# Nanobody swaps against a DUF5605 domain-containing protein

Target, a DUF5605 domain-containing protein: MNPEEVLWWSKGGKLTGSSPDRIAFLRRIVEESPGGVLDPLPSDWDVPCAGVKDDYYLYYFGFNQPKFRNMNRKAGIHYRVEIIDTWNMTVETLPGTYEGSFRIELPGTQYMAVRLTRAVS

Starting nanobody, numbered sequentially along the chain: EVQLVESGGGLVQTGDSLRLSCAASGSIISGSTAAWFRQAPGKQRELVARVWGNGNTHYADFAKVRFTISRDTAKQTVYLQMSSLRPEDTAVYYCAVFAGYRNYWGQGTQVTVSS

Co-folded model of the target and the binder:
Amino acid sequence: MNPEEVLWWSKGGKLTGSSPDRIAFLRRIVEESPGGVLDPLPSDWDVPCAGVKDDYYLYYFGFNQPKFRNMNRKAGIHYRVEIIDTWNMTVETLPGTYEGSFRIELPGTQYMAVRLTRAVS
Amino acid sequence: EVQLVESGGGLVQTGDSLRLSCAASGSIISGSTAAWFRQAPGKQRELVARVWGNGNTHYADFAKVRFTISRDTAKQTVYLQMSSLRPEDTAVYYCAVFAGYRNYWGQGTQVTVSS
């Protein structure tokens, strides 16, 4: 187990051998979270998840190389979905909103994250 | 501010091919994710094709056989080669580049496929 993957979110997270730019990138992700913190949540998979139930989910896939993930959320709650590449420091905001069961395509590389934010209106 | 400009759209007939180009006014293509989306009237914008920073690609089911995404980092340009066009491919096509926290979108180029 890579301890940084367990701890790299706000309450003890860090990247081993990280650059100042990557640290700033990760700090911004934490600061954008509700209340500026990342509290643990149960995950649909065997990967870390943090956020606020129903309102905000941030999944970190660590050394896994997912090509997709099927999300199963409550019907009637709409989410804005972001694909985060923590290694290359990119955030892709998917157009529109998603609810219920939906599939998120991923690059099949390590250190990816996915963020779901409850859409208002 | 870096801008994306799409070109290559137009009116074509069923079965025709088109090559869409998306030129970036700055150096944002290397290492970034680039994608093409499309939006038909009254529909949500949908993914057509994506090329990740590492070169891996993903295509929507309707595009897997007929469309190819590519990029040229030297020219800071993203391409969508479309073949065997059908009337249901009629839409405004948008280029997107995801670099850092910035999501860059073009203004779109109209593709109209007549029967």

All structures and outcomes here come from computed predictions of the interface, with no affinity measured.

## CDR2 beside the target's loops and strands

The binder swap G53→I was expected to help greatly. Glycine had made no steady contact, whereas isoleucine packed against target loop residue N88, probably adding buried surface where there had been no side chain. This mutant became the reference, the best design so far and the base for further swaps.

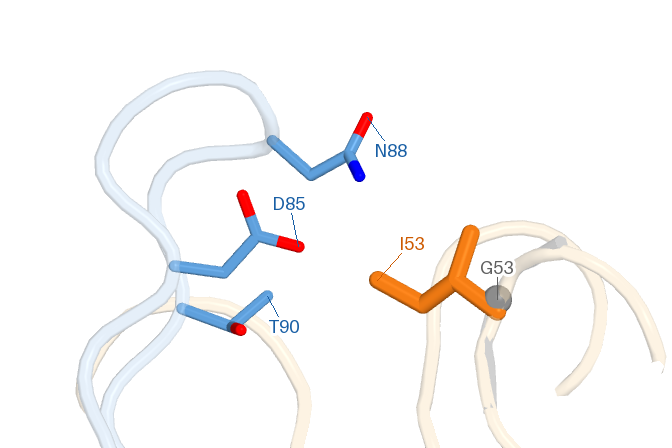
G53→I near target D85, N88 and T90, with the old side chain gray, the new one orange and target residues blue. These views use one predicted model apiece and draw its polar contacts as dashes; a bond that most other predictions lack is treated as absent in the text.

R50→Y was expected to hurt badly. Binder R50 had formed a salt bridge with target E92, and the mutant could not be placed reliably on the target. In this background, a neutral ring apparently could not make up for the lost charge pair.

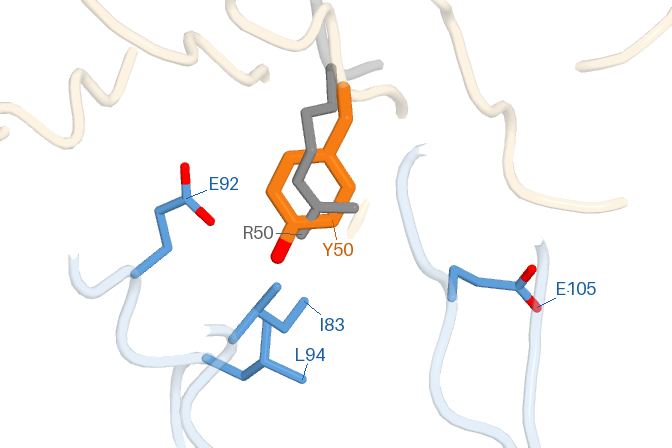
R50→Y with target I83, E92, L94 and E105.

H58→S made no appreciable predicted difference and was not kept. Serine lay against target E105 as histidine had, suggesting that the ring was dispensable. Binder framework residues Q44 and R45 gained contacts with the target's T97 backbone and P95, respectively, without net benefit.

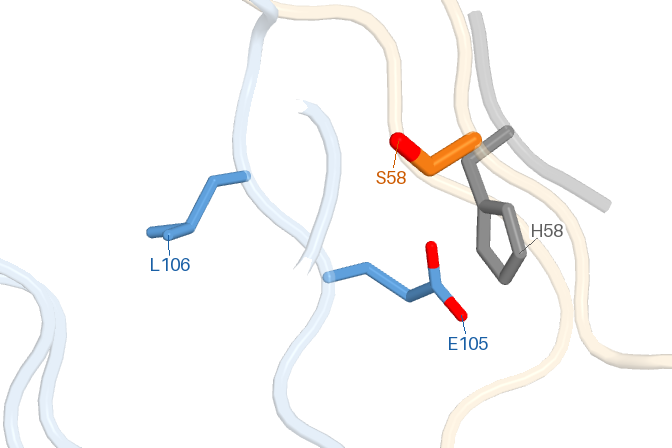
H58→S with target E105 and L106.

## The CDR loops across the target surface

F98→L + A99→W, both in CDR3, was expected to hurt severely. Binder F98 had rested on target E92, while A99 only grazed target T90. No trustworthy complex emerged, so the lost ring and the added bulk were both possible causes.

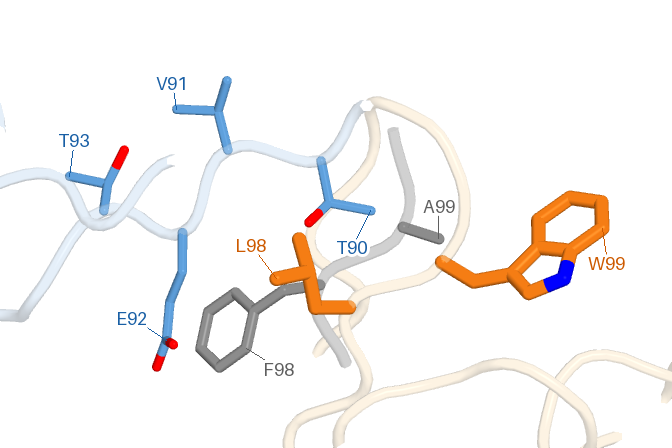
F98→L + A99→W with target T90, V91, E92 and T93.

A large predicted loss followed W52→R. This CDR2 tryptophan had covered target I83, E105, L106 and P107, and the arginine mutant had no dependable binding mode. A flexible, charged chain was probably a poor substitute for a broad ring on this largely nonpolar patch.

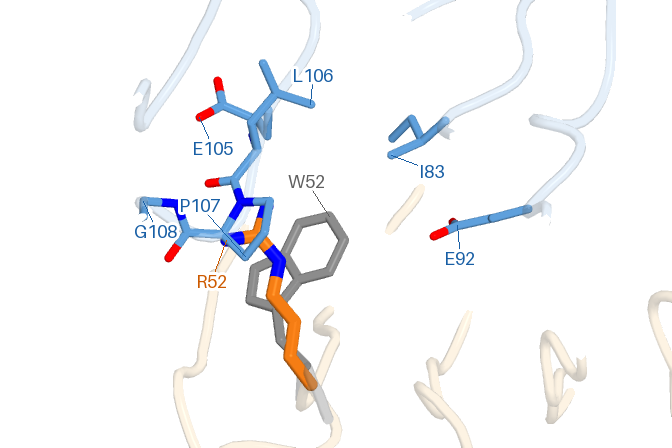
W52→R laid onto the earlier design's pose, with target I83, E105, L106 and P107.

Y101→F + N103→R was also expected to hurt greatly. Binder F101 kept tyrosine's packing on target F25, R28 and V91 and reached I29, but lost the hydrogen bond to the F25 backbone. Binder R103 bonded to and packed on target T93, giving up asparagine's bonds to the V91 and T93 backbone. Contacts gained by binder R50 and G100 evidently did not compensate.

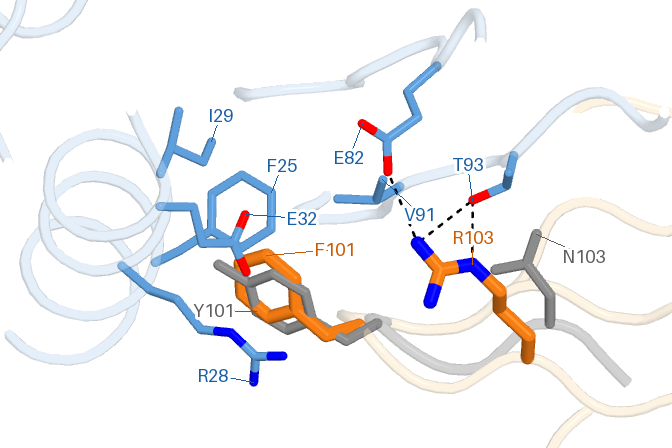
Y101→F + N103→R with target F25, R28, I29, V91 and T93.

N56→Q + G100→F was expected to hurt. In CDR2, glutamine preserved the hydrogen bond to the target's P107 backbone. In CDR3, phenylalanine packed on target D21, F25 and M89 but lost glycine's backbone bond with V91. Binder Y101 also left target V91, and binder N103 traded the T93 backbone for its side chain, suggesting that the ring displaced the loop.

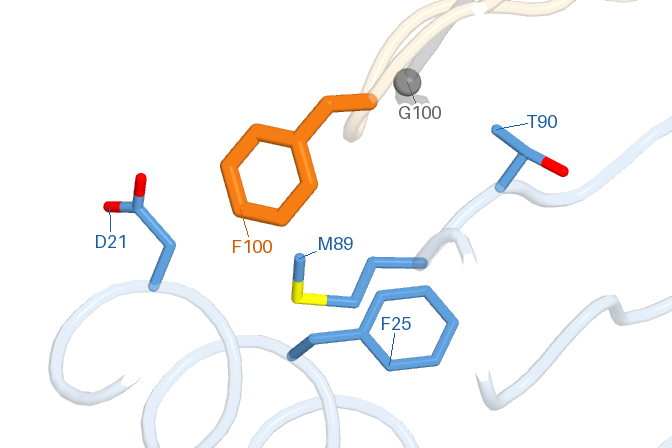
G100→F with target D21, F25, M89 and T90.

For I53→V + F98→L, the prediction was much worse. The swaps shrank the binder side chains on target N88 and E92, and the complex became uncertain. Both mutants carrying L98 had fared this way, which cast suspicion on losing the ring, though neither isolated it.

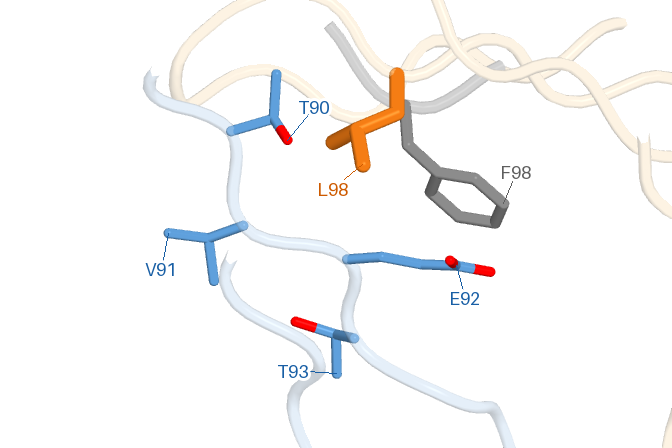
F98→L with target T90, V91, E92 and T93.

T33→I, in CDR1, was expected neither to help nor to hurt and was set aside. Threonine had brushed target E92, and isoleucine brushed both E92 and T90, probably too lightly to matter.

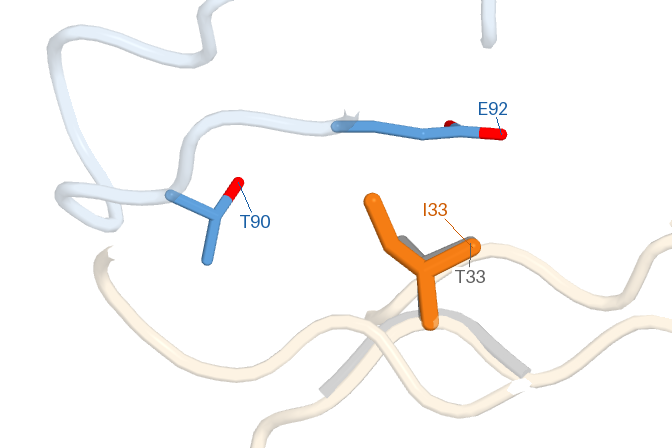
T33→I with target T90 and E92.

## CDR3 along the target's strand and helix

Y101→H + N103→L was expected to hurt markedly, leaving no credible pose. Histidine offered a smaller, more polar ring to the target helix bearing F25 and R28. Leucine had no amide with which to bond to the target backbone at V91 and T93. Either change could have been responsible.

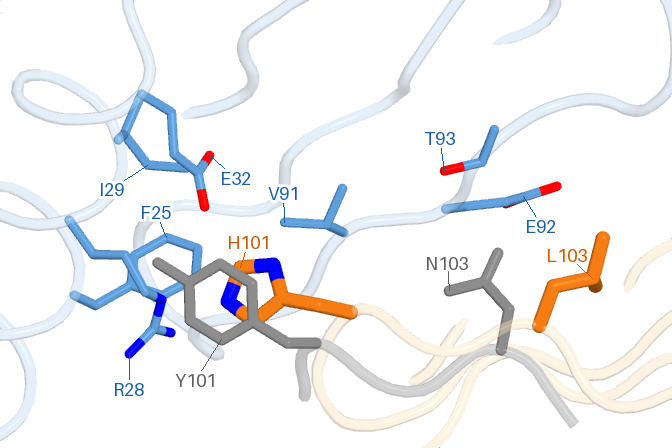
Y101→H + N103→L with target F25, R28, V91 and T93.

G100→S + Y101→F was predicted to weaken binding. Serine kept the backbone bond with target V91 and added one with M89. Phenylalanine again gained target I29 and lost the bond to F25. These modest contact changes did not clearly explain the result.

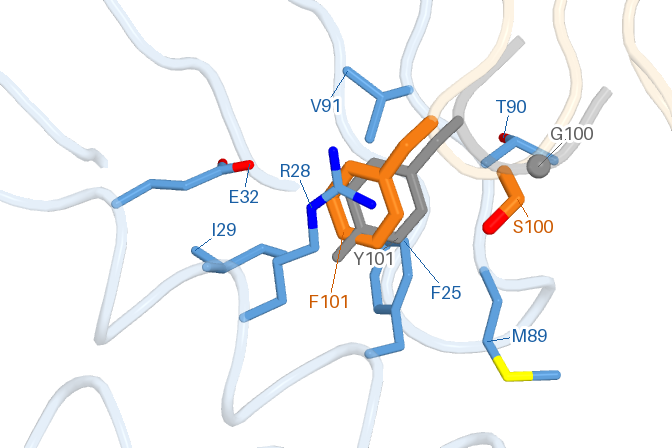
G100→S + Y101→F with target F25, R28, I29, M89 and V91.

N54→S + G100→T was expected to hurt a great deal. Binder position 54 in CDR2 went from skimming target P107 and T109 to skimming only T109. Threonine packed on target M89 and bonded to its backbone, but the V91 bond disappeared, as did the backbone bonds made by binder N103. The branched side chain may have pushed CDR3 out of register with the strand.

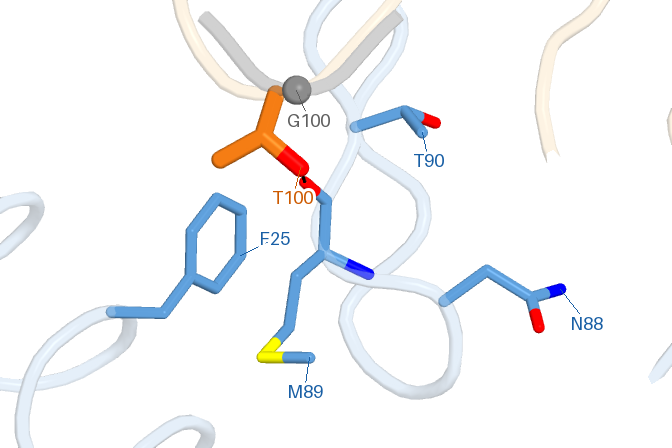
G100→T with target F25, N88, M89 and T90.

With W52→G + N103→D, a steep loss was expected, and the binder's placement was unresolved. Glycine removed the ring from the target patch around P107. Aspartate, unlike asparagine, could not donate a side-chain hydrogen bond to the target's backbone, so either swap plausibly contributed.

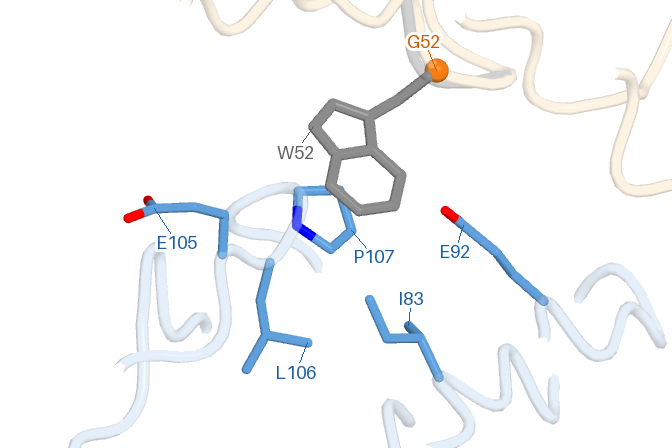
W52→G laid onto the earlier design's pose, with target I83, E105, L106 and P107.

H58→K + N103→M was likewise expected to hurt badly and gave no reliable complex. Lysine might have complemented target E105, but methionine could not reproduce asparagine's bonds to target V91 and T93. Position 58 had tolerated serine, making binder position 103 the likelier cause, though lysine was never tested alone.

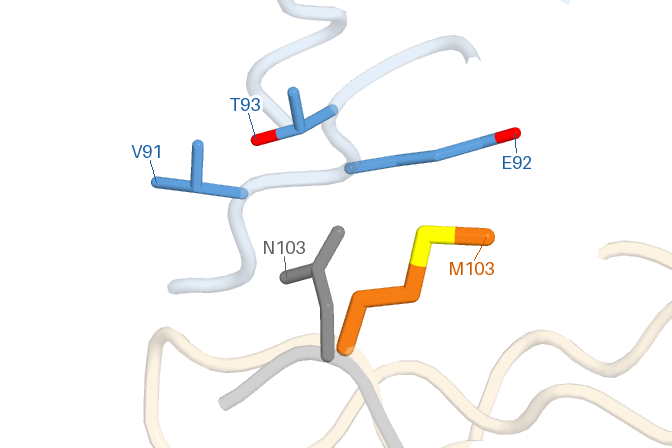
N103→M with target V91, E92 and T93.

Y101→W + R102→N was expected to help, and both swaps entered the reference. Tryptophan packed on target F25, R28 and V91 without tyrosine's hydrogen bond, so that bond was apparently not essential. Binder position 102 had no persistent contact before or after. The larger ring may have covered the helix better, but removing the neighboring positive charge could also have mattered.

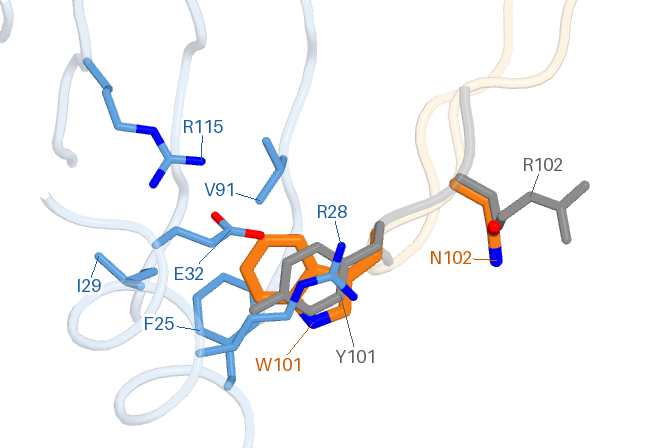
Y101→W + R102→N with target F25, R28, I29, E32 and V91.

## The CDR2 face around target E92 and E105

W52→F + N103→G was expected to hurt relative to the updated reference. The smaller ring kept target L106 and P107 but lost I83 and E105, while glycine abandoned the bonds to the strand. New packing by binder R50 on target E92 and binder W105 on target P95 seemed insufficient to offset this.

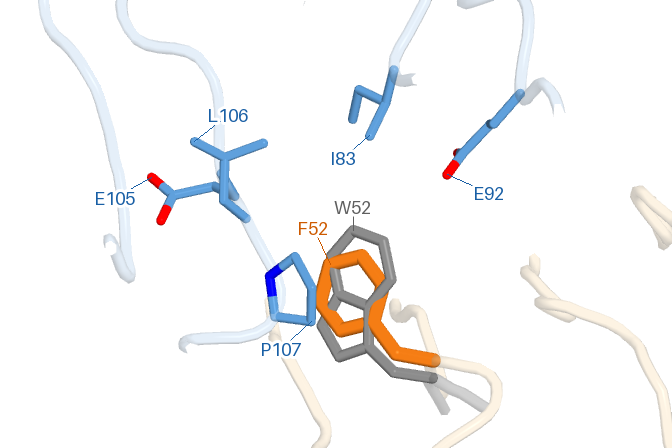
W52→F with target I83, E105, L106 and P107.

W52→R + H58→T brought a large predicted loss, with no convincing pose. Both binder positions had packed on target E105. Arginine at 52 had already had this effect alone, so it was probably enough to account for the result.

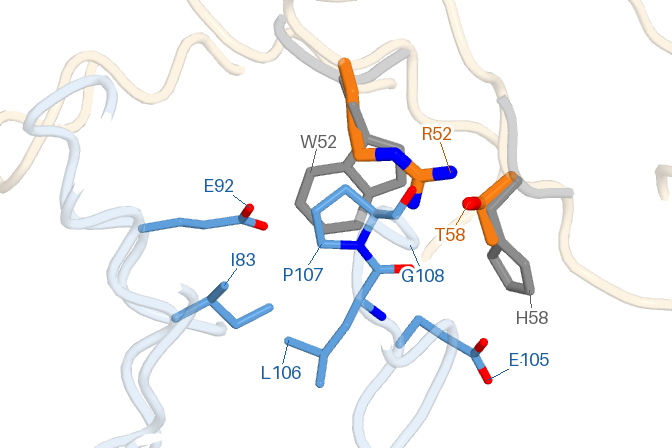
W52→R + H58→T laid onto the earlier design's pose, with target I83, E105, L106 and P107.

R50→K + W101→T was expected to hurt. Lysine retained the salt bridge with target E92, but threonine reached only target V91, leaving F25 and R28 uncovered. Binder W52 also lost target I83. The missing helix packing was the most apparent explanation.

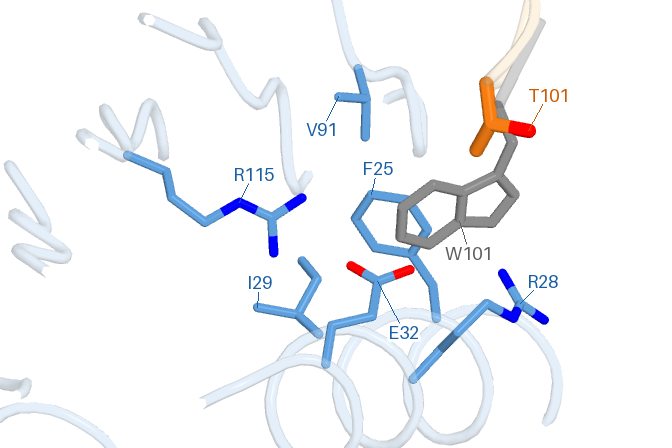
W101→T with target F25, R28 and V91.

R50→Y + H58→S was expected to help, and the mutant became the reference. Tyrosine replaced the salt bridge with a hydrogen bond to target E92 and packed on E92 and E105, while serine stayed against E105. Binder W52 lost target I83, but framework Q44 and R45 gained contacts along target P95 to T97.

Separately, the tyrosine swap had been strongly unfavorable and the serine swap neutral. The smaller residue at 58 may have made room for the ring, although this background also contained W101 and N102.

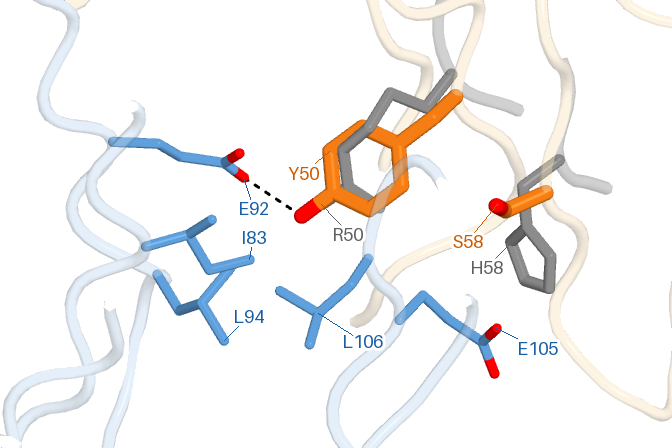
R50→Y + H58→S with target I83, E92, L94, E105 and L106.

## The whole interface

The best design carried R50→Y + G53→I + H58→S + Y101→W + R102→N. It had a confidently modelled interface and was expected to bind far better than the starting nanobody.

Final sequence: EVQLVESGGGLVQTGDSLRLSCAASGSIISGSTAAWFRQAPGKQRELVAYVWINGNTSYADFAKVRFTISRDTAKQTVYLQMSSLRPEDTAVYYCAVFAGWNNYWGQGTQVTVSS

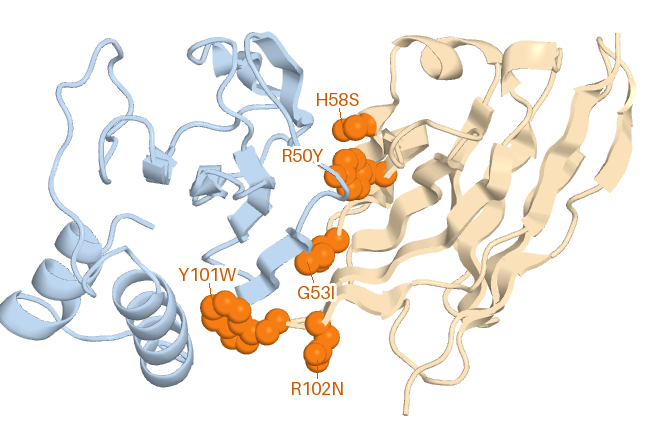
The final complex, with the target pale blue, the binder pale orange and side chains that differ from the start as orange spheres.

In CDR2, the predictions favored tryptophan at 52 over target E105, L106 and P107, and isoleucine at 53 against target N88, the only gain traced to a single swap. Binder N56 supplied a bond to the target's P107 backbone. Target E92 was well served by arginine at binder position 50, or by tyrosine when serine occupied 58 in the later background.

In CDR3, they favored F98 on target E92, a large aromatic at 101 against target F25 and R28, and G100 and N103 bonding to the target backbone at V91 and T93. This evidence came from paired swaps, so the individual preferences were less certain. Framework residues F37, R45 and W105 completed the interface around target P95, while binder K64 remained near the like-charged target R103, an untested possible liability.

The predictions argued against shrinking the rings at binder positions 52, 98 and 101, charging 52, adding a side chain at 100, replacing N103, or placing tyrosine at 50 with H58 still present. Extra contacts were generally a poor trade when they cost backbone bonds to the target strand.